# Reshaping an antibody against a Thermofilum DUF4258 protein

The target is a DUF4258 domain-containing protein from Thermofilum adornatum. Its binding site combines helices with a neighboring strand and loops, and the binder is an antibody Fv of 230 residues. All structures and binding outcomes here are computed, not measured.

Target sequence: MGYKIRLTKHAMERMALRAISLSELELALSGDPSYRDKTGAEIYVKKLKDYSLIVIVNKIDDILKVITVYKARKVDKLIRNKLRKGLWEKLK

Starting design: VH: EVQLQQSGPELVKPGASVKMSCKASGYTFTDYTMHWVKQKPGQGLEWIGYIFAEIDLVKYNEKFKGKATLTSDKSSSTAYMELSSLASEDSAVYYCARNDYRSGLDYWGQGTLVTVSA VL: NIMMTQSPSSLAVSAGEKVTMSCKSSQSLLYDEEGITYLAWYQQKPGQSPKLLIYWASKRASGVPDRFTGSGSGTDFTLTISSVQAEDLAVYYCHQADSDQTFGGGTKLEIK

Predicted complex (target, then binder):
Amino acid sequence: MGYKIRLTKHAMERMALRAISLSELELALSGDPSYRDKTGAEIYVKKLKDYSLIVIVNKIDDILKVITVYKARKVDKLIRNKLRKGLWEKLK
Amino acid sequence: EVQLQQSGPELVKPGASVKMSCKASGYTFTDYTMHWVKQKPGQGLEWIGYIFAEIDLVKYNEKFKGKATLTSDKSSSTAYMELSSLASEDSAVYYCARNDYRSGLDYWGQGTLVTVSA
Amino acid sequence: NIMMTQSPSSLAVSAGEKVTMSCKSSQSLLYDEEGITYLAWYQQKPGQSPKLLIYWASKRASGVPDRFTGSGSGTDFTLTISSVQAEDLAVYYCHQADSDQTFGGGTKLEIK
Repeated sequence: MGYKIRLTKHAMERMALRAISLSELELALSGDPSYRDKTGAEIYVKKLKDYSLIVIVNKIDDILKVITVYKARKVDKLIRNKLRKGLWEKLK
Repeated sequence: EVQLQQSGPELVKPGASVKMSCKASGYTFTDYTMHWVKQKPGQGLEWIGYIFAEIDLVKYNEKFKGKATLTSDKSSSTAYMELSSLASEDSAVYYCARNDYRSGLDYWGQGTLVTVSA
Repeated sequence: NIMMTQSPSSLAVSAGEKVTMSCKSSQSLLYDEEGITYLAWYQQKPGQSPKLLIYWASKRASGVPDRFTGSGSGTDFTLTISSVQAEDLAVYYCHQADSDQTFGGGTKLEIK
């Protein structure tokens, strides 16, 4: 792992409220980001058994600043809607 | 096997403080939030707060701010709750419970009975 | 702060009967992006700690018999026991985990 992970207060509260462990967060961030939003934040998607994790990150040098994190049961529908509305763009 | 083992019952006088423990085993303590719940005899469940030891985050139900203090010891996988300035209304069973990935309290301790009597 | 209201406060039925009980939240627990409703049901038998029955409004926890069914969305939630057994004597609590954790007041189930 070549990046340091930094959590915003909002991300920490979402992890506690949604029962998202640091281990799950690190697993989601171990791959490459899949999308970018209009602010330039990168979006990591990790499919798990009962849901997917969506992690929204500002990347600054060697730091992944986690802005927010949440679970999605219908991740394909979520992604299609975000792309259709132009809110997210796919990364290669 | 996930287990939450709570400390034994406490008989205390009004005005005293008590610190109880909840020792976790069978999972990685820092991966889960630990919640505390109060139940007065014959009454329902009342949420006190949680501690997320991995990031030192504590949140309290407003009703319990100043009454309860939540701490933990990562090296012993133990969560603690201290109740201060005890009064008769603090007589209750106090549970610890793990909040899992489903946002459910999936494992509960056996409860710690606190009895406040003159 | 989200308030949870359960009804009825108690009921008594014969073994084998179907039971439904209600839990209503003071605001919607529906999250469009997540597709998850953080609503759980707990069973507390006499003298025991609570036990998780249902999470995400409708999913049974491990080891929970299929006679227990959670349903509902938004603000209105129901726990149904399709054929009550003697061992189901308990108080049943709903619980929301969206913000400050809130329990309903409980529904006591007695078996005649």

Numbering runs sequentially along each chain, without an antibody scheme. H: and L: mark the binder's heavy and light chains, and target residues have no prefix.

At the start, the heavy chain mainly covers helical residues from M12 to L22, while the light chain faces a basic patch around R18, K71 and R73. Each candidate is made from the running best and compared with it.

## Candidate 1: N to G at H:99, Y to K at L:38

H:N99 in CDR-H3 hydrogen-bonds to the backbone of A16, and L:Y38 in CDR-L1 rests against R18. This variant is predicted to be a far weaker binder than the starting design.

No reliable pose emerges. Glycine removes a hydrogen-bonding side chain and lysine puts positive charge near an arginine, so either could be responsible.

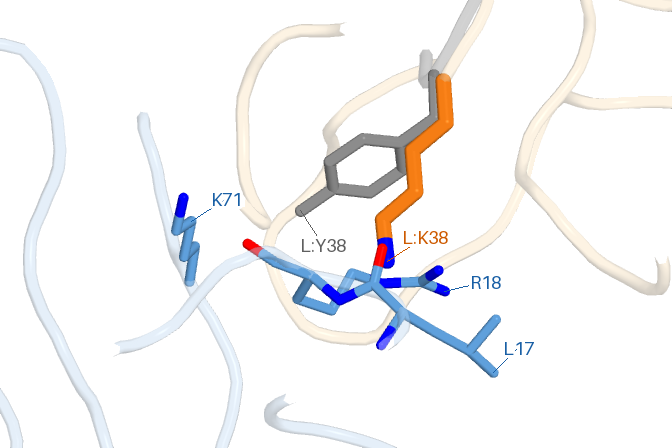
Y to K at L:38 is overlaid on the earlier pose, with the old side chain gray, the new one orange, and target residues L17, R18 and K71 blue. Dashes in these pictures mark polar contacts in a single prediction; the text counts only contacts that most of the models share.

## Candidate 2: D to E at H:31

H:D31 in CDR-H1 lies against S21. The glutamate variant is expected to gain affinity, and it becomes the running best.

H:E31 keeps both the charge and the contact. Its extra reach may suit this polar edge, but no new interaction explains the gain.

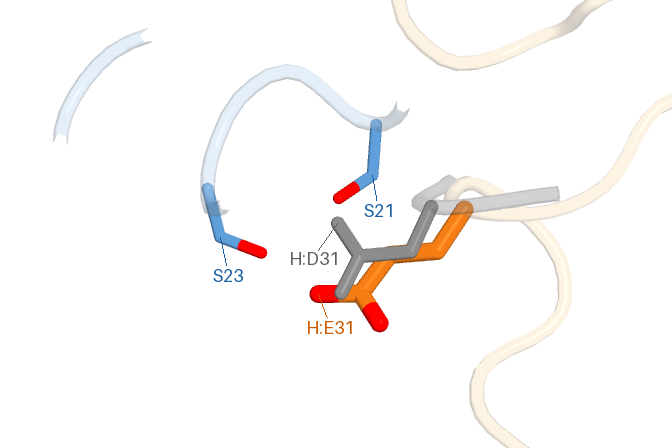
D to E at H:31 is shown with target residues S21 and S23.

## Candidate 3: E to T at L:34

L:E34 in CDR-L1 forms salt bridges with R14 and R18, contacts Y70 and K71, and shares a backbone hydrogen bond with R73. In the model, the threonine variant engages the target far less strongly than the running best.

Its pose is uncertain. Threonine is short and neutral, so it probably leaves both arginines without an important charge partner.

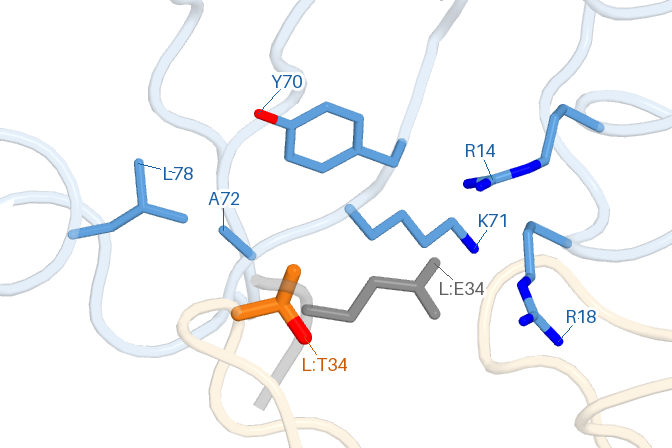
E to T at L:34 is shown with target residues including R14, R18, Y70 and K71.

## Candidate 4: S to T at H:103

H:S103 in CDR-H3 hydrogen-bonds to the backbone of L17. Per the model, threonine probably impairs recognition of the target.

H:T103 makes no stable contact, although H:Y101 now meets A19. The added methyl group may keep the hydroxyl from lining up as before.

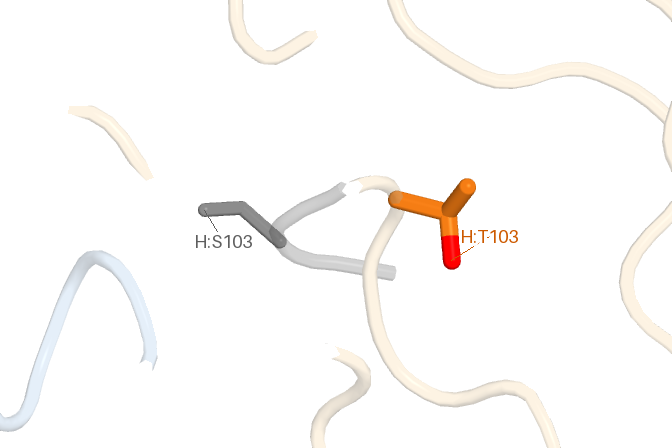
S to T at H:103 is shown with the old binder overlaid on the new pose and no target residue close enough to draw.

## Candidate 5: Q to T at L:101

L:Q101 in CDR-L3 only grazes L17. The threonine variant is predicted to be a stronger binder, and the substitution is carried forward.

L:T101 remains peripheral, but H:K59 gains a salt bridge with E13 and H:S103 a hydrogen bond to R18. The smaller side chain may act indirectly, letting neighboring loops settle.

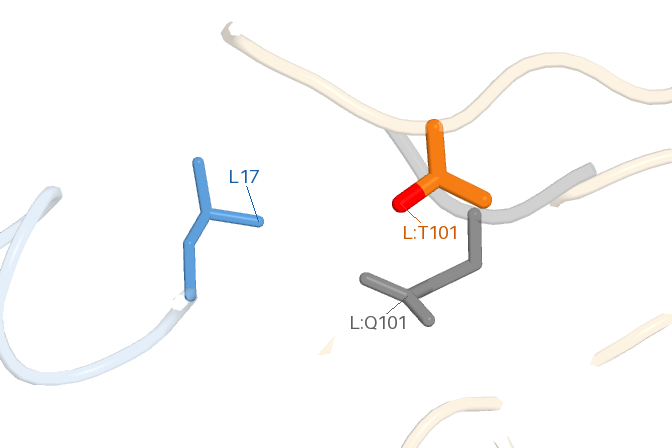
Q to T at L:101 appears beside target residue L17.

## Candidate 6: I to L at H:55, Y to K at H:101, D to Y at L:98

H:I55 in CDR-H2 touches M12 and L22, H:Y101 in CDR-H3 leans on Y51, and L:D98 in CDR-L3 hydrogen-bonds to R18 through its own backbone. The variant is expected to gain affinity, and all three substitutions join the running best.

H:L55 spreads across a hydrophobic patch of L7, M12, M15 and L22. H:K101 forms a salt bridge with E24 and hydrogen-bonds to the backbone of A19, while its own backbone bonds to K71. L:Y98 keeps the backbone bond to R18.

Elsewhere, H:E31 bonds to S23, and H:R102 and L:W56 reach D50. The contacts of H:T33 with A16, H:K59 with E13 and H:S103 with L17 disappear. Broader packing and new charge pairs plausibly outweigh these losses, but no single substitution can take the credit.

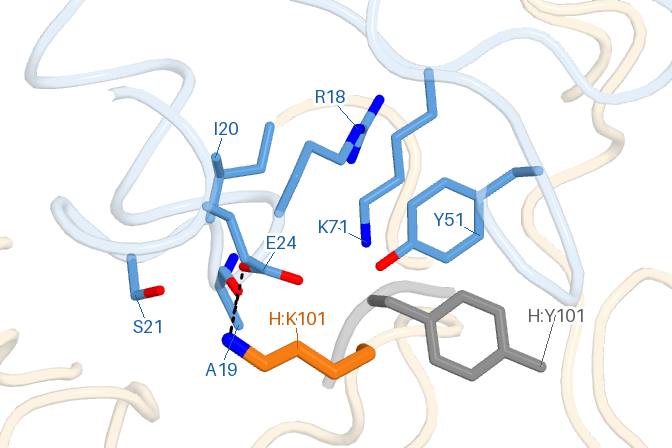
Y to K at H:101 is shown with target residues including A19, E24, Y51 and K71.

## Candidate 7: F to Y at H:52

H:F52 in CDR-H2 sits against M15 and A16. The modelled tyrosine variant engages the target less strongly than the running best.

The ring keeps both contacts and adds a hydrogen bond to the backbone of I20, but H:Y50 loses L17. The new bond may not repay the cost of stripping water from the hydroxyl and shifting nearby packing.

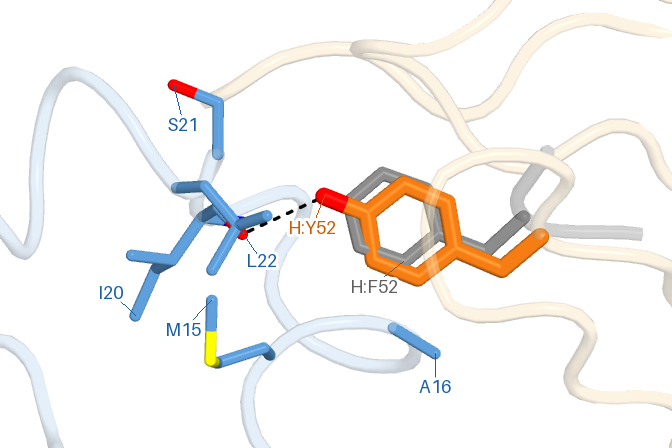
F to Y at H:52 appears with target residues including M15, A16 and I20.

## Candidate 8: L to T at H:57, S to E at L:99

H:L57 in CDR-H2 contacts M12 and E13, while L:S99 in CDR-L3 just brushes L17. Per the model, the pair probably enhances recognition, and both are carried forward.

H:T57 now rests on A16, and L:E99 forms a salt bridge with R14. Another acid suits this basic surface, and threonine may fit the helix more comfortably, though the two effects cannot be separated.

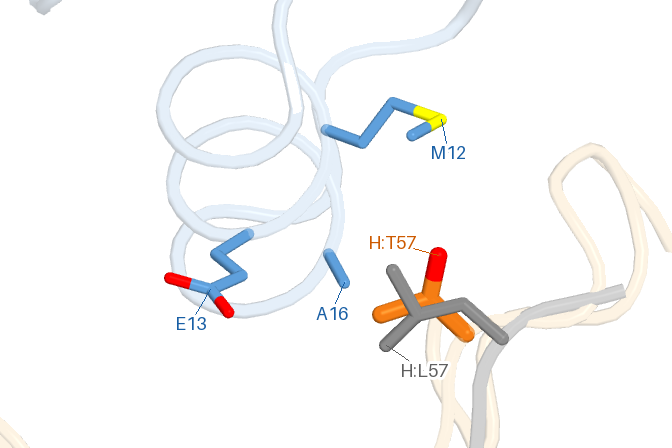
L to T at H:57 is shown with target residues M12, E13 and A16.

## Candidate 9: T to L at H:57, L to F at H:105

H:T57 touches A16, while H:L105 in CDR-H3 has no consistent target contact. This variant is predicted to be a much weaker binder than the running best.

H:L57 returns to M12 and E13, and H:F105 stays off the target. Some contacts form elsewhere, but H:T33 and H:N99 lose their hydrogen bonds to the backbone of A16 and L17. Either larger side chain could be displacing the loops from the helix.

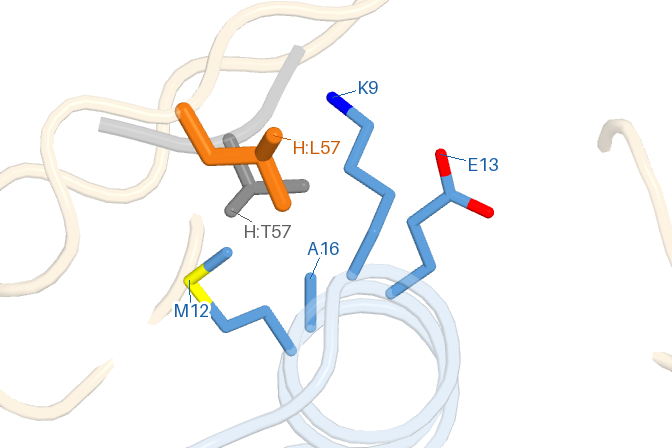
T to L at H:57 is shown with target residues K9, M12, E13 and A16.

## Candidate 10: K to Q at L:59

L:K59 in CDR-L2 sits near the similarly charged R73. The glutamine variant is expected to keep about the same affinity, so the running best retains lysine.

L:Q59 lies against R73 without the repulsion. That repulsion may cost little in the first place, perhaps because water screens it.

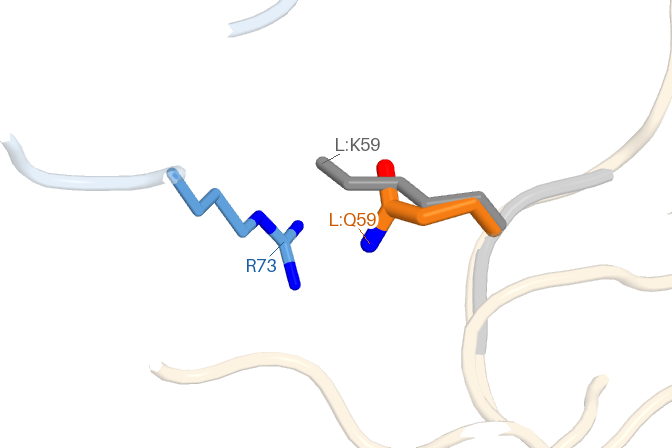
K to Q at L:59 appears beside target residue R73.

## Candidate 11: T to H at L:101

L:T101 now has no stable contact with the target. In the model, the histidine variant engages the target less strongly than the running best.

Histidine makes no stable contact either. H:T33 settles against A16 and A19, but it and H:N99 lose their hydrogen bonds to the helix, and L:E33 loses its salt bridge with K82. Since glutamine also trails threonine, this position seems to prefer a compact residue.

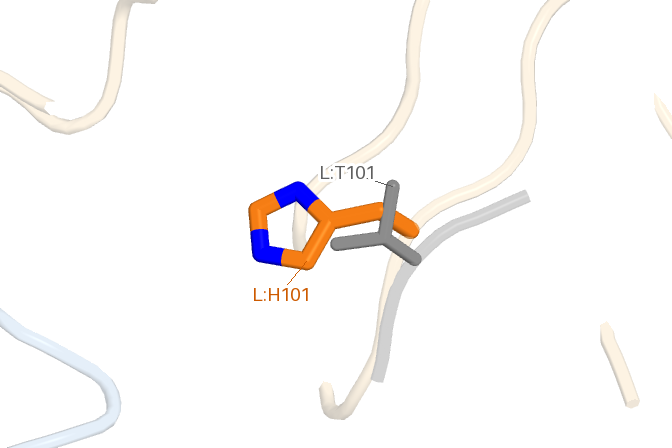
T to H at L:101 is shown with no target residue close enough to draw.

## Candidate 12: Y to F at L:31

L:Y31 in CDR-L1 hydrogen-bonds to R14. Per the model, phenylalanine probably impairs recognition.

The ring still touches R14, and L:E34 gains a bond to the backbone of K71. The missing hydroxyl and its hydrogen bond are the likely cost.

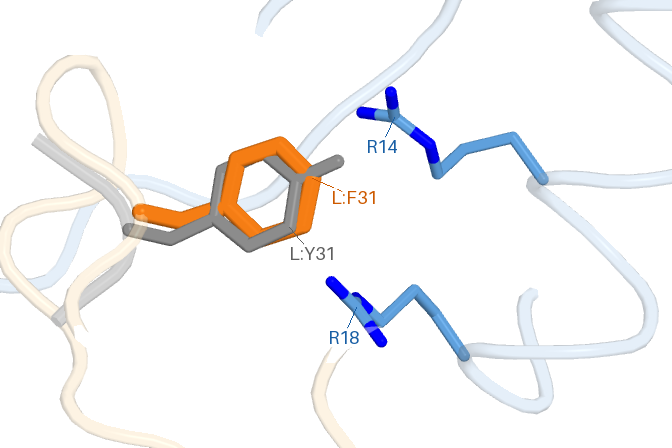
Y to F at L:31 is shown with target residues R14 and R18.

## Candidate 13: Y to D at L:31

Here aspartate replaces the same tyrosine that bonds to R14. The variant is predicted to be a weaker binder than the running best.

L:D31 forms salt bridges with R14 and R18, and L:E34 again bonds to K71, but L:E99 loses R14. The acids may be competing for the same arginines. Tyrosine, which is neutral yet can hydrogen-bond, appears to suit this spot better than either replacement.

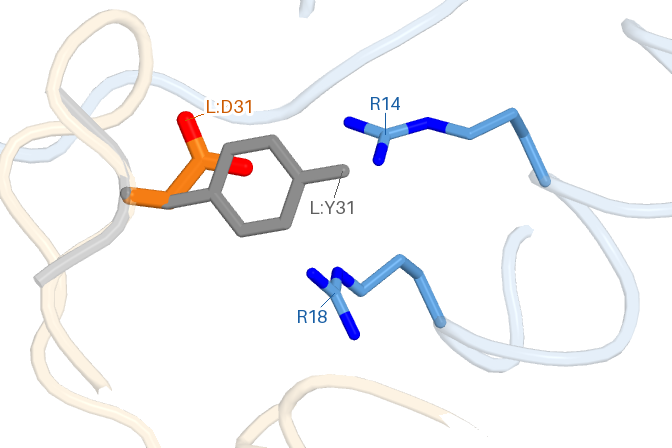
Y to D at L:31 is shown with target residues R14 and R18.

## Candidate 14: D to M at H:100

H:D100 in CDR-H3 makes only glancing contact with A19. The methionine variant is expected to lose affinity.

H:M100 is just as marginal, and H:R102 adds packing against D50. These contacts do not explain the loss.

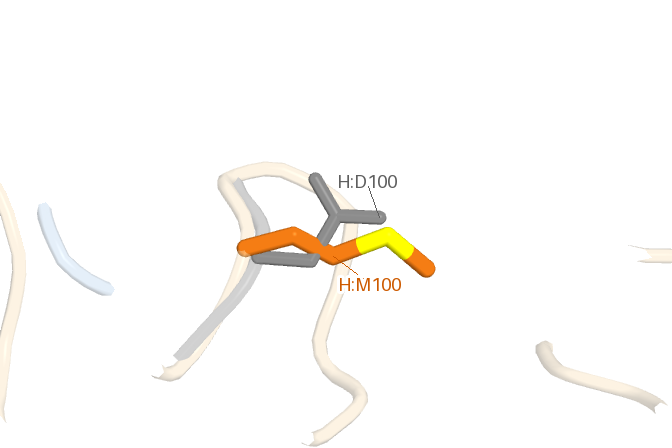
D to M at H:100 is shown with no target residue close enough to draw.

## Candidate 15: Y to P at H:50

H:Y50 in CDR-H2 covers A16 and L17. The modelled proline variant engages the target far less strongly than the running best.

Proline hardly reaches L17. Its neighbors rearrange: H:E54 loses its packing against S21, H:L55 loses L22, and H:T57 moves from A16 to M12. Removing the ring probably leaves a gap, and proline may also distort the backbone supporting the loop.

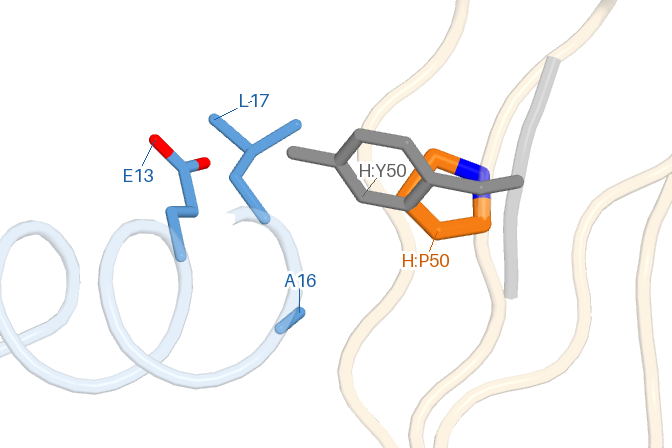
Y to P at H:50 appears with target residues E13, A16 and L17.

## Candidate 16: I to L at L:36

L:I36 in CDR-L1 lies against R73. Per the model, leucine probably impairs recognition.

L:L36 keeps that contact, but the salt bridge between L:E99 and R14 disappears. The different branching may shift how the light chain sits on the basic patch.

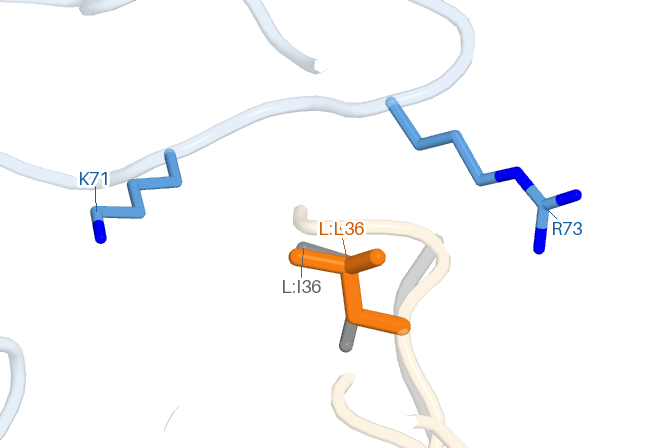
I to L at L:36 is shown with target residues K71 and R73.

## Candidate 17: T to V at H:33, D to L at L:100

H:T33 in CDR-H1 hydrogen-bonds to the backbone of A16, while L:D100 in CDR-L3 has no lasting target contact. This variant is predicted to be a far weaker binder than the running best.

Valine touches A16 but cannot make the bond, and L:L100 only skims L17. H:Y50, H:E54 and H:L55 lose packing against L17, S21 and L7, respectively. The lost hydroxyl is a plausible cause, but the light-chain substitution could also matter.

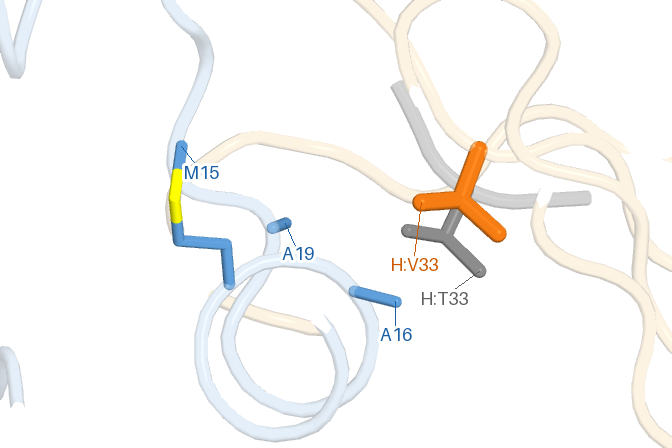
T to V at H:33 is shown with target residues M15, A16 and A19.

## Candidate 18: Y to G at H:50, R to Q at H:102

H:Y50 rests on A16 and L17, and H:R102 in CDR-H3 forms a salt bridge with D50. The variant is expected to lose affinity.

Glycine loses touch with the target and glutamine scarcely reaches D50, so both may contribute. The predicted loss is milder than with proline at H:50, suggesting that proline carries a cost beyond removing the ring.

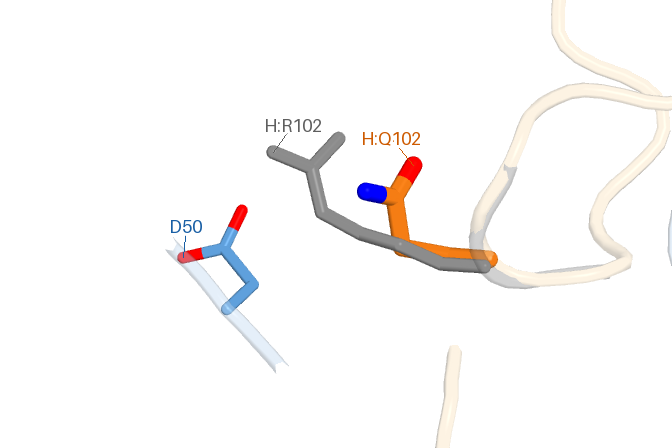
R to Q at H:102 appears beside target residue D50.

## The final design

Candidate 8 is the best overall, with predicted binding far stronger than at the start. It carries H:E31, H:L55, H:T57, H:K101, L:Y98, L:E99 and L:T101.

Final sequence: VH: EVQLQQSGPELVKPGASVKMSCKASGYTFTEYTMHWVKQKPGQGLEWIGYIFAELDTVKYNEKFKGKATLTSDKSSSTAYMELSSLASEDSAVYYCARNDKRSGLDYWGQGTLVTVSA VL: NIMMTQSPSSLAVSAGEKVTMSCKSSQSLLYDEEGITYLAWYQQKPGQSPKLLIYWASKRASGVPDRFTGSGSGTDFTLTISSVQAEDLAVYYCHQAYEDTTFGGGTKLEIK

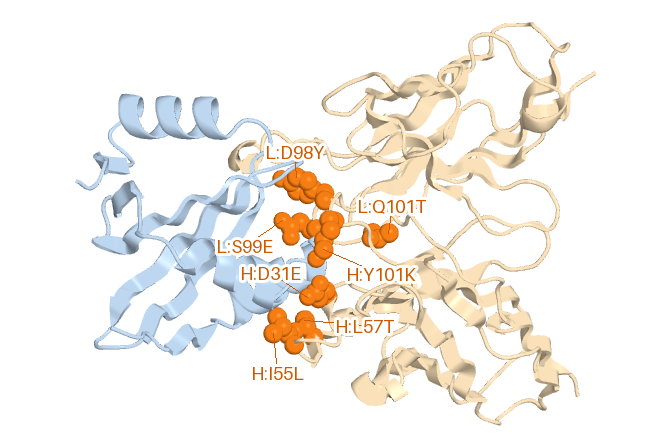
The final complex shows the target in pale blue and the binder in pale orange, with side chains that differ from the start as orange spheres.

## What this target wants from a binder

Along the helix, the predictions favor close packing supported by hydrogen bonds to the target's backbone. Aromatic H:Y50 and H:F52 cover M15 to L17, while the small polar H:T33 and H:N99 supply the bonds. H:L55 on the hydrophobic patch and H:T57 on A16 belong to favored combinations, and glutamate is preferred to aspartate at H:31.

On the charged surfaces, they favor well-placed opposite charges. L:E34 and L:E99 face R14, with L:E34 also reaching R18, and tyrosines at L:31 and L:38 add neutral hydrogen bonds. Basic H:K101 and H:R102 meet E24 and D50.

They disfavor shortening L:E34 to threonine, crowding another acid into L:31, adding a hydroxyl at H:52 and putting proline at H:50. Positions with little direct contact matter too, with threonine favored at L:101 and aspartate at H:100. A new hydrogen bond or salt bridge can come at the expense of a neighbor's contact, so each substitution needs to be judged across the whole interface.